Side-chain swaps in a minibinder against an ASCH domain-containing protein

The target is an ASCH domain-containing protein with this sequence: MIMADLHLNLKKEYFDAIKAGTKKYEYRKVTPYWSKRLEHPHYINIILKCGYPRSDDQERIIKRRFVGWHKETITHPHFGNKPVEVYAIHVGEIPKEE

The starting minibinder has this sequence: QSAYDNDFDIEEVLELLEEDGEEEIDEDMDRELLESALEAISRIIRENPNAPASFLRRARRTRRRLRRKLRNQ

Computed backbone of the complex, before any changes:
């Protein structure tokens, strides 16, 4: 199976921060859903969406080169203050090299 | 493959709901996305009356699940 692009649906605050360049990573809990989407497929681009826009709503869609992700561990009161693994997905721009 | 993006969006919403999405860090962020997803699935159903019955059945099931999640906020 060929995977072309990774799609992320984001609340407006995060979408705007990514567009402005102030947010470089988007986080998702390590779950079977995200492991299946991140750990085996290779992506060319990442498609960042403000909510769930129509496909032609270009103001709410940003296409960037897919860089990758890393895992990190966080502690959050919602999880009973237990360490929780998350994927930190790179969503920032990459300077064009050539 | 023209419907790939639309199927992918619906599939992501379905899988989010099938995963235990209660690990959201911010309830307001979760509610905003759920409202946007509900609007999107409702639009897809309304604008595609002639889509295959299996697709519409999945879409209506997703809409019902989104409505339920929003009421439980």
């Amino acid at each position: 199976m060929i995977m072309a692009d990774l799609h992320l649906n984001l609340k407006k605050e995060y979408f705007d921060a990514i567009k402005a360049g102030t947010k470089k990573y988007e986080y998702r809990k390590v779950t079977p859903y995200w492991s299946k989407r991140l750990e085996h497929p290779h992506y060319i681009n990442i498609i960042l969406k403000c909510g769930y826009p129509r496909s032609d709503d270009q103001e709410r869609i940003i296409k960037r080169r897919f860089v990758g992700w890393h895992k990190e561990t966080i502690t959050h009161p919602h999880f009973g203050n237990k360490p929780v693994e998350v994927y930190a997905i790179h969503v920032g721009e990459i300077p064009k090299e050539e | 493959q023209s419907a790939y993006d639309n199927d992918f969006d619906i599939e992501e919403v379905l899988e989010l709901l099938e995963e235990d999405g209660e690990e959201e860090i911010d309830e307001d962020m979760d509610r905003e996305l759920l409202e946007s997803a509900l609007e999107a699935i409702s639009r897809i159903i309304r604008e595609n009356p002639n889509a295959p019955a299996s697709f519409l059945r999945r879409a209506r099931r997703t809409r019902r699940r989104l409505r339920r999640k929003l009421r439980n906020q």

Every structure and binding outcome described here is computed, and none is measured.

Round 1. Introduced into the binder, F8Y and E32Q give a predicted affinity that is compromised. In the starting design, binder loop residue F8 rests against target H7, and E32 in helix 2 hydrogen-bonds to the backbone of target K12. The swaps look mild, adding a hydroxyl and turning an acid into an amide, yet the variant cannot be placed reliably on the target. Neither can be blamed alone, and both are dropped.

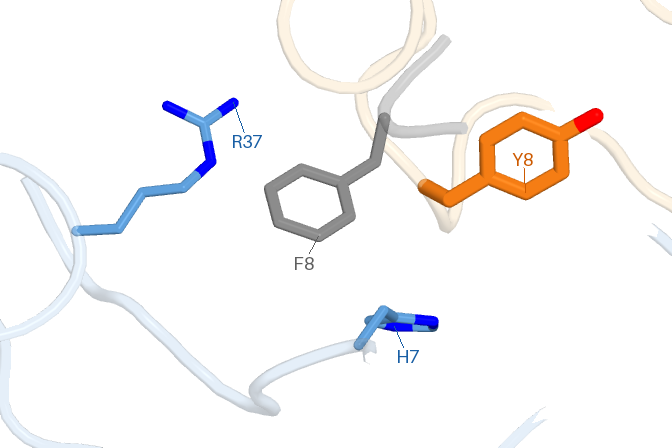
Binder swap F8Y is shown near target H7 and R37, with the old side chain gray, the new one orange and target residues blue. In every panel, a dashed line is a polar contact in that particular model; the text counts only contacts that most of the models share.

Round 2. With Y4L and R43D applied, predicted binding to the target is reduced. Binder Y4, in the N-terminal loop, has no steady partner, while R43 in helix 2 lies against target R54 despite their shared positive charge. An aspartate might seem a natural remedy for that repulsion, but the variant has no dependable binding position in which to check the idea. The starting design remains the running best.

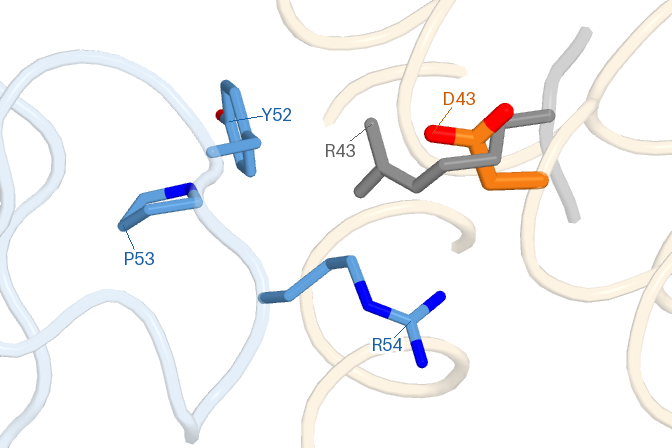
Binder swap R43D is shown with target Y52, P53 and R54.

Round 3. Summary for M29D and A37W: a predicted setback. Binder loop residue M29 only grazes target K11, whereas A37 in helix 2 sits against target Y52. No convincing complex emerges after the swaps. Tryptophan may be too large for a place where a methyl group meets the tyrosine, though the new loop charge could also matter. Both swaps are discarded.

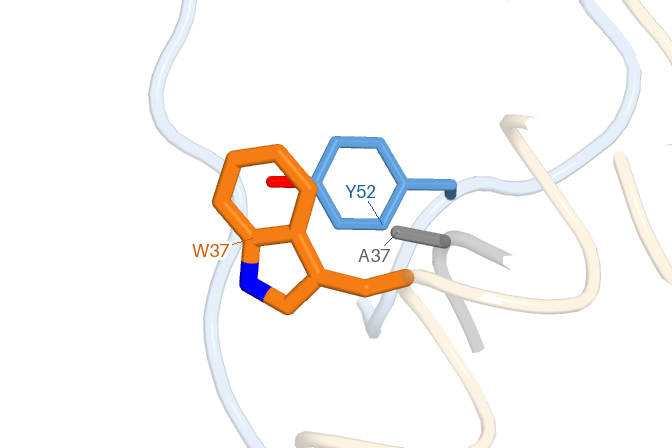
Binder swap A37W is shown with target Y52.

Round 4. In our computational screen, M29F and S36W are predicted to weaken binding. Binder M29 again gives up its light touch on target K11, and S36 in helix 2 loses the hydroxyl that hydrogen-bonds to the backbone of target Y52. The variant's placement is uncertain. A bulky ring plausibly fits poorly so near the target's main chain, but its effect is not isolated. The running best is unchanged.

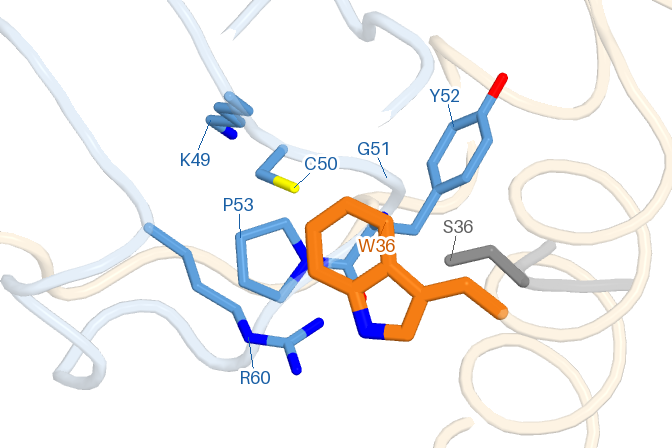
Binder swap S36W is shown with target K49, C50, G51, Y52, P53 and R60.

Round 5. V13E and L16E in the binder are expected to raise affinity for the target. Both sit in helix 1. Binder L16 merely brushes target Y52, but E16 lies against it and forms a salt bridge with target K49. Glutamate suits such a spot because its methylene groups can meet a ring while its carboxylate reaches a lysine. Binder position 13 trades its contact with target Y52 for faint ones with P53, R54 and S55.

The binder also shifts, so that its E19 and D20 hydrogen-bond to target Y33 and Y52 respectively, and its E12 leaves target H7. The salt bridge is an attractive explanation, although the credit belongs to the pair of swaps. Both are carried forward.

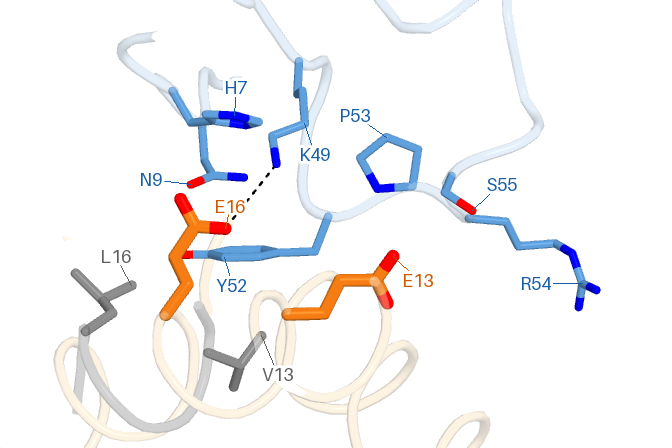
Binder swaps L16E and V13E are shown with target H7, N9, K49 and Y52 through S55.

Round 6. What A40Y produces, where the target is concerned, is essentially unaltered binding in the prediction. In binder helix 2, A40 scarcely reaches target Y52, and tyrosine makes fuller contact. The binder moves, however, losing the hydrogen bonds from its E19 and D20, and the salt bridge to target K49 passes from binder E16 to E13. Binder E16 and I25 pick up contacts with target Y33 and F79 respectively. Gains and losses seem to cancel, and the running best keeps alanine.

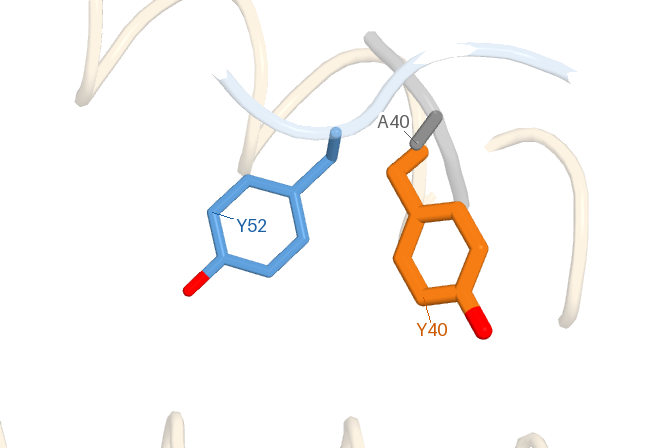
Binder swap A40Y is shown with target Y52.

Round 7. Introduced into the binder, L17V, D20F and I41V give a modelled affinity that is improved. In helix 1, V17 preserves the leucine's contact with target Y52. Binder F20 also stays against that tyrosine, giving up the aspartate's hydrogen bond but offering an aromatic surface. Binder position 41, in helix 2, has no steady target contact before or after.

Elsewhere, binder E16 gains a hydrogen bond to target H7 and nestles against K49, while binder E13 settles against target R54. More hydrophobic surroundings for target Y52 may explain the gain, though no swap is tested alone. All three enter the running best.

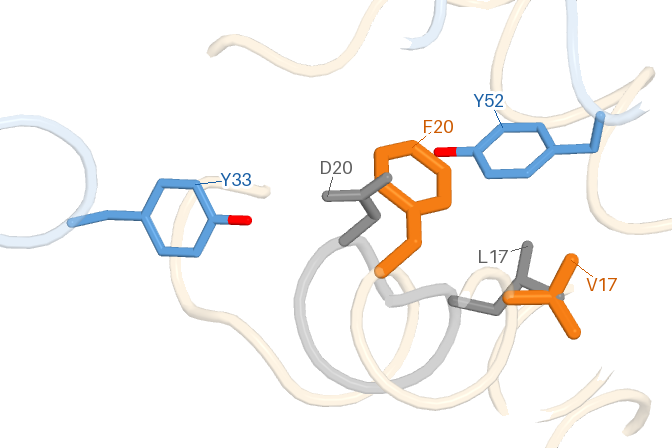
Binder swaps D20F and L17V are shown with target Y33 and Y52.

Round 8. With F20D and L33K applied, computed binding to the target is greatly reduced. The first swap takes the binder's phenyl ring away from target Y52. The second puts a positive charge in helix 2, where leucine touches target L10 and K11. The variant finds no reliable fit. Because earlier designs dock with D20, suspicion falls on setting one lysine beside another, but both changes may contribute. Neither is kept.

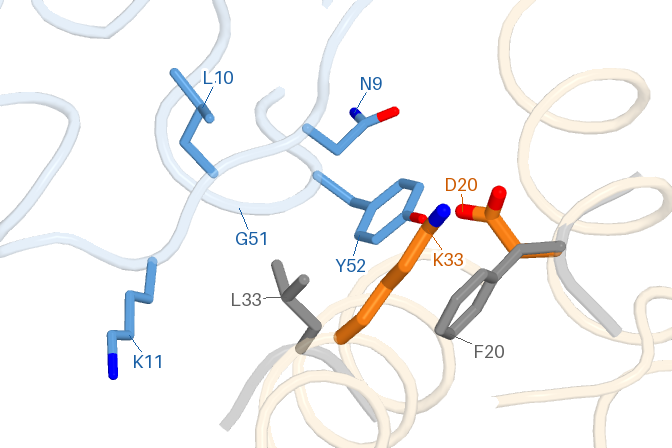
Binder swaps L33K and F20D are shown with target N9, L10, K11, G51 and Y52.

Round 9. Summary for E16Q, D28Y and R43M: a large predicted setback. In the running best, binder E16 engages target H7, K49 and Y52, binder loop residue D28 has no steady partner, and binder R43 leans on target R54. Glutamine keeps roughly the shape of glutamate but cannot form its salt bridge. That is a plausible cause, although three swaps and no trustworthy complex leave the question open. The running best stands.

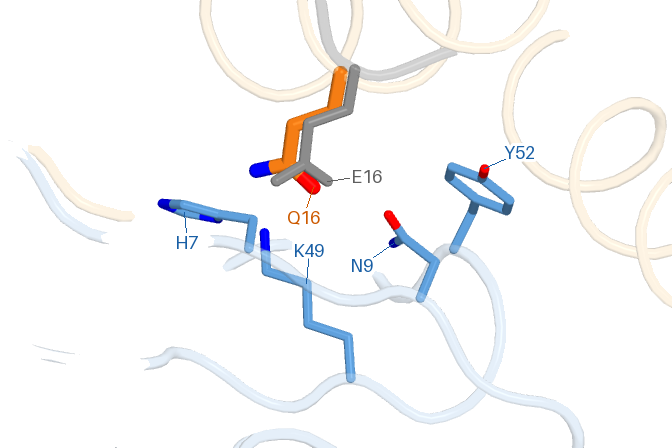
Binder swap E16Q is shown with target H7, N9, K49 and Y52.

Round 10. In our computational screen, E13R is predicted to strengthen binding. Binder E13 touches target R54 and hydrogen-bonds to S55, whereas the arginine makes no steady target contact at all. The binder repositions and its N-terminal loop engages: A3 forms a backbone-to-backbone hydrogen bond with target S55 and touches target I61, and binder Y4 meets target H7. Binder D9 leaves target S55, and binder E16 loses its hydrogen bond to target H7 and its close packing with K49, while keeping the salt bridge.

The gain belongs to this single swap, but the arginine's own contacts do not explain it. It may act indirectly by favoring another placement of the binder. R13 is carried forward.

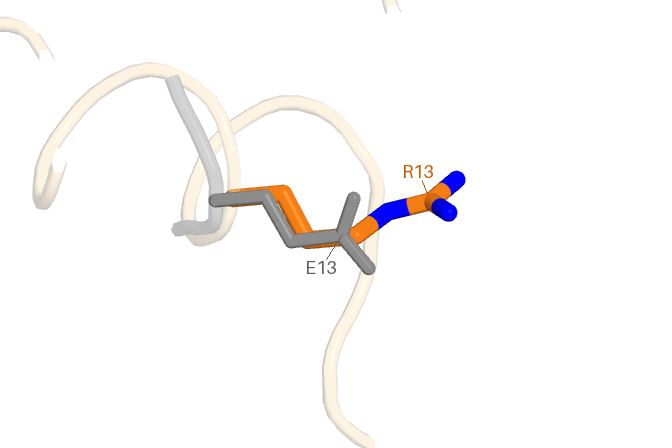
Binder swap E13R is shown, with no target residue close enough to be drawn.

Round 11. D30Y in the binder is expected to lower affinity for the target sharply. Binder D30, in the loop between the helices, lies against target K11, and with tyrosine there the complex is no longer well defined. A small acidic residue may suit the neighboring lysine, although no salt bridge is seen, or it may help shape the loop. The running best keeps aspartate.

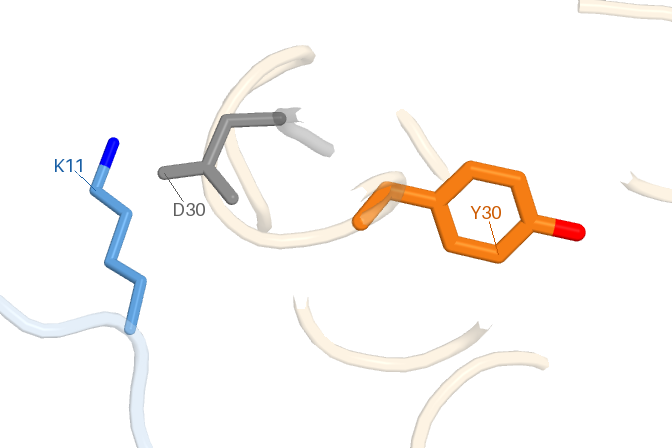
Binder swap D30Y is shown with target K11.

Round 12. What Q1R, L33A and S36Q produce, where the target is concerned, is much weaker predicted binding. Q1, at the binder's tip, only skims target D56 and Q58. Binder L33 now covers target K11 and Y52, and binder S36 hydrogen-bonds to the backbone of that tyrosine. Alanine would remove much of the hydrophobic cover, and glutamine may be too long to replace the serine. Both ideas are inferences, since the variant has no credible docked arrangement. All three swaps are dropped.

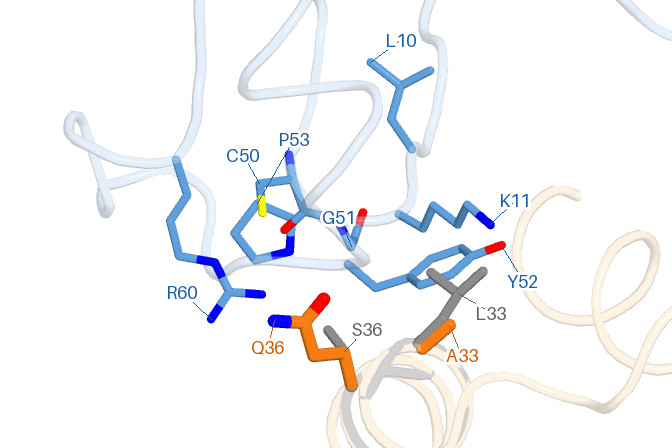
Binder swaps S36Q and L33A are shown with target L10, K11, C50 through P53, and R60.

Round 13. Introduced into the binder, Y4V gives a predicted affinity that is roughly conserved. Binder Y4 touches target H7, I47, S55 and I61, and valine holds none of these contacts. Binder A3 also lets go of target S55 and I61, while binder D5 moves away from the like-charged D5 of the target. Relief of that repulsion may offset the losses, or these loop contacts may simply be worth little, which cautions against crediting them for round 10. The running best retains Y4.

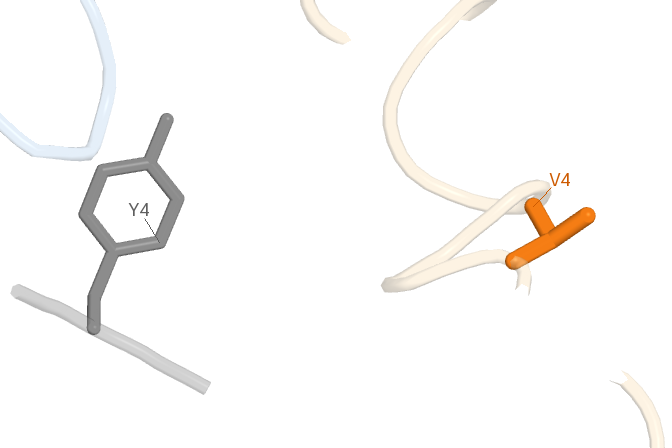
Binder swap Y4V is shown, with no target residue close enough to be drawn.

Round 14. With E16D, E19R and L33F applied, modelled binding to the target is strongly reduced. Binder E16 hydrogen-bonds to target N9 and pairs with K49. In a shifted complex, the shorter D16 instead pairs with target R37 and hydrogen-bonds to Y33, with a backbone hydrogen bond to Y52. Binder R19 stays against target Y33, and binder F33 spreads across target N9, L10, K11, G51 and Y52.

Binder E23 gains contacts with target W34 and binder D26 a salt bridge with target K11, while binder A3 and Y4 lose contacts. So many new interactions do not readily explain so large a drop, though losing the reach to target K49 may contribute. None of the swaps is kept.

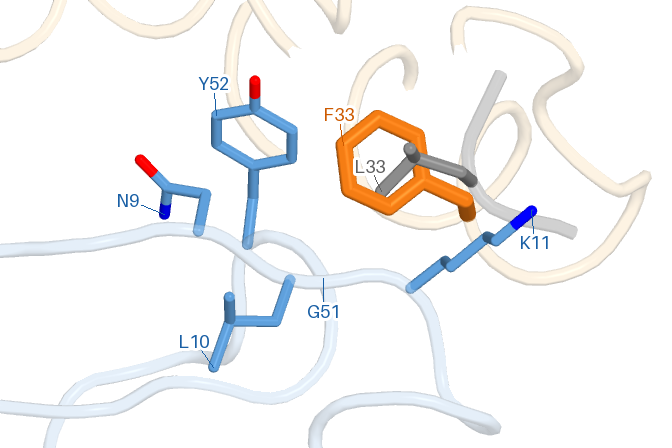
Binder swap L33F is shown with target N9, L10, K11, G51 and Y52.

Round 15. Summary for F8S, E16K and D28V: a severe setback in predicted binding. Serine removes the binder ring that rests on target H7, lysine reverses the charge facing target K49, and valine cannot make the hydrogen bond that binder D28 now forms with target Y14. Any of these could hurt, and the variant has no settled position that would help separate them. The running best is unchanged.

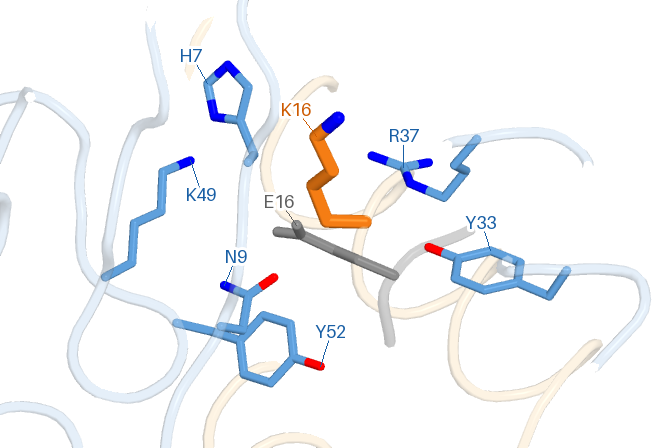
Binder swap E16K is shown with target H7, N9, Y33, R37, K49 and Y52.

Round 16. In our computational screen, A3H, E16F and A37I are predicted to weaken binding greatly. Binder A3 lies close to target S55, Q58 and I61, and binder A37 close to target Y52, so larger side chains may crowd both places. Phenylalanine could in principle meet target Y52, but it cannot replace the glutamate's polar bonds to target N9 and K49. No reliable complex is obtained, and the swaps are discarded.

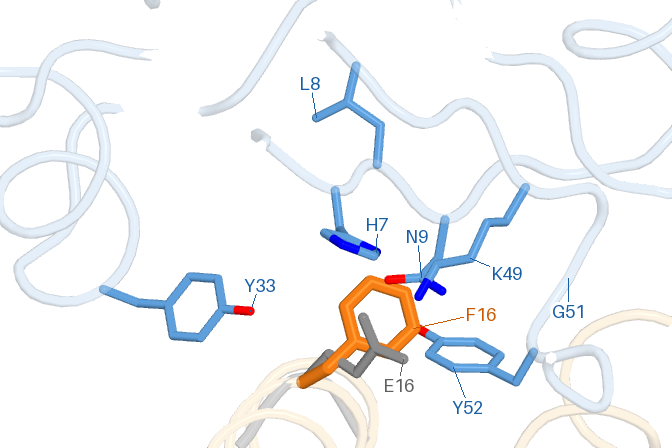
Binder swap E16F is shown with target H7, L8, N9, Y33, K49, G51 and Y52.

The overall best is the round 10 design, which carries V13R, L16E, L17V, D20F and I41V relative to the start. It is predicted to bind far better than the starting design, and its interface is modelled with confidence.

Its sequence is: QSAYDNDFDIEERLEEVEEFGEEEIDEDMDRELLESALEAVSRIIRENPNAPASFLRRARRTRRRLRRKLRNQ

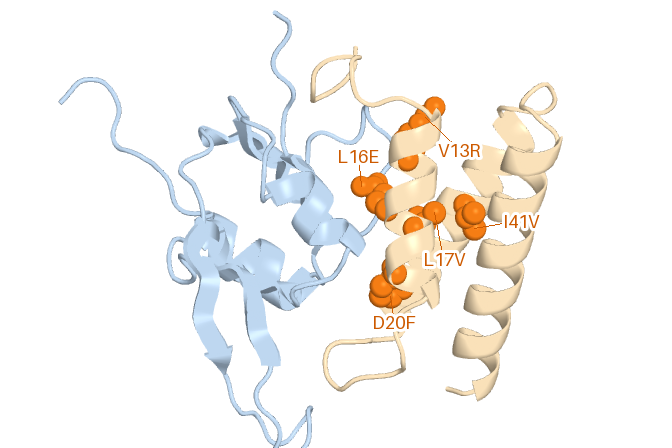
The whole final complex is shown with the target pale blue, the binder pale orange and the side chains that differ from the start as orange spheres.

Against this target, the predictions favor a binder that surrounds target Y52 with two helices. Helix 1 supplies hydrophobic V17 and F20, and helix 2 supplies L33 and a small A37, with S36 and R43 hydrogen-bonding to the tyrosine's backbone. They also favor glutamate at binder position 16, with the length and charge to reach target K49 and N9. Every variant that replaces it fares far worse in prediction, although each carries other swaps too. Around this center, binder F8 meets target H7, binder E15 pairs with target R37, and binder D30 sits by target K11.

The predictions prefer arginine to glutamate at binder position 13, and they tolerate valine at 4 and tyrosine at 40. The clearest thing to avoid is tyrosine at binder position 30. On the less direct evidence of combined swaps, they also disfavor enlarging binder S36 or A37, replacing its L33, or changing the charge or reach of its E16.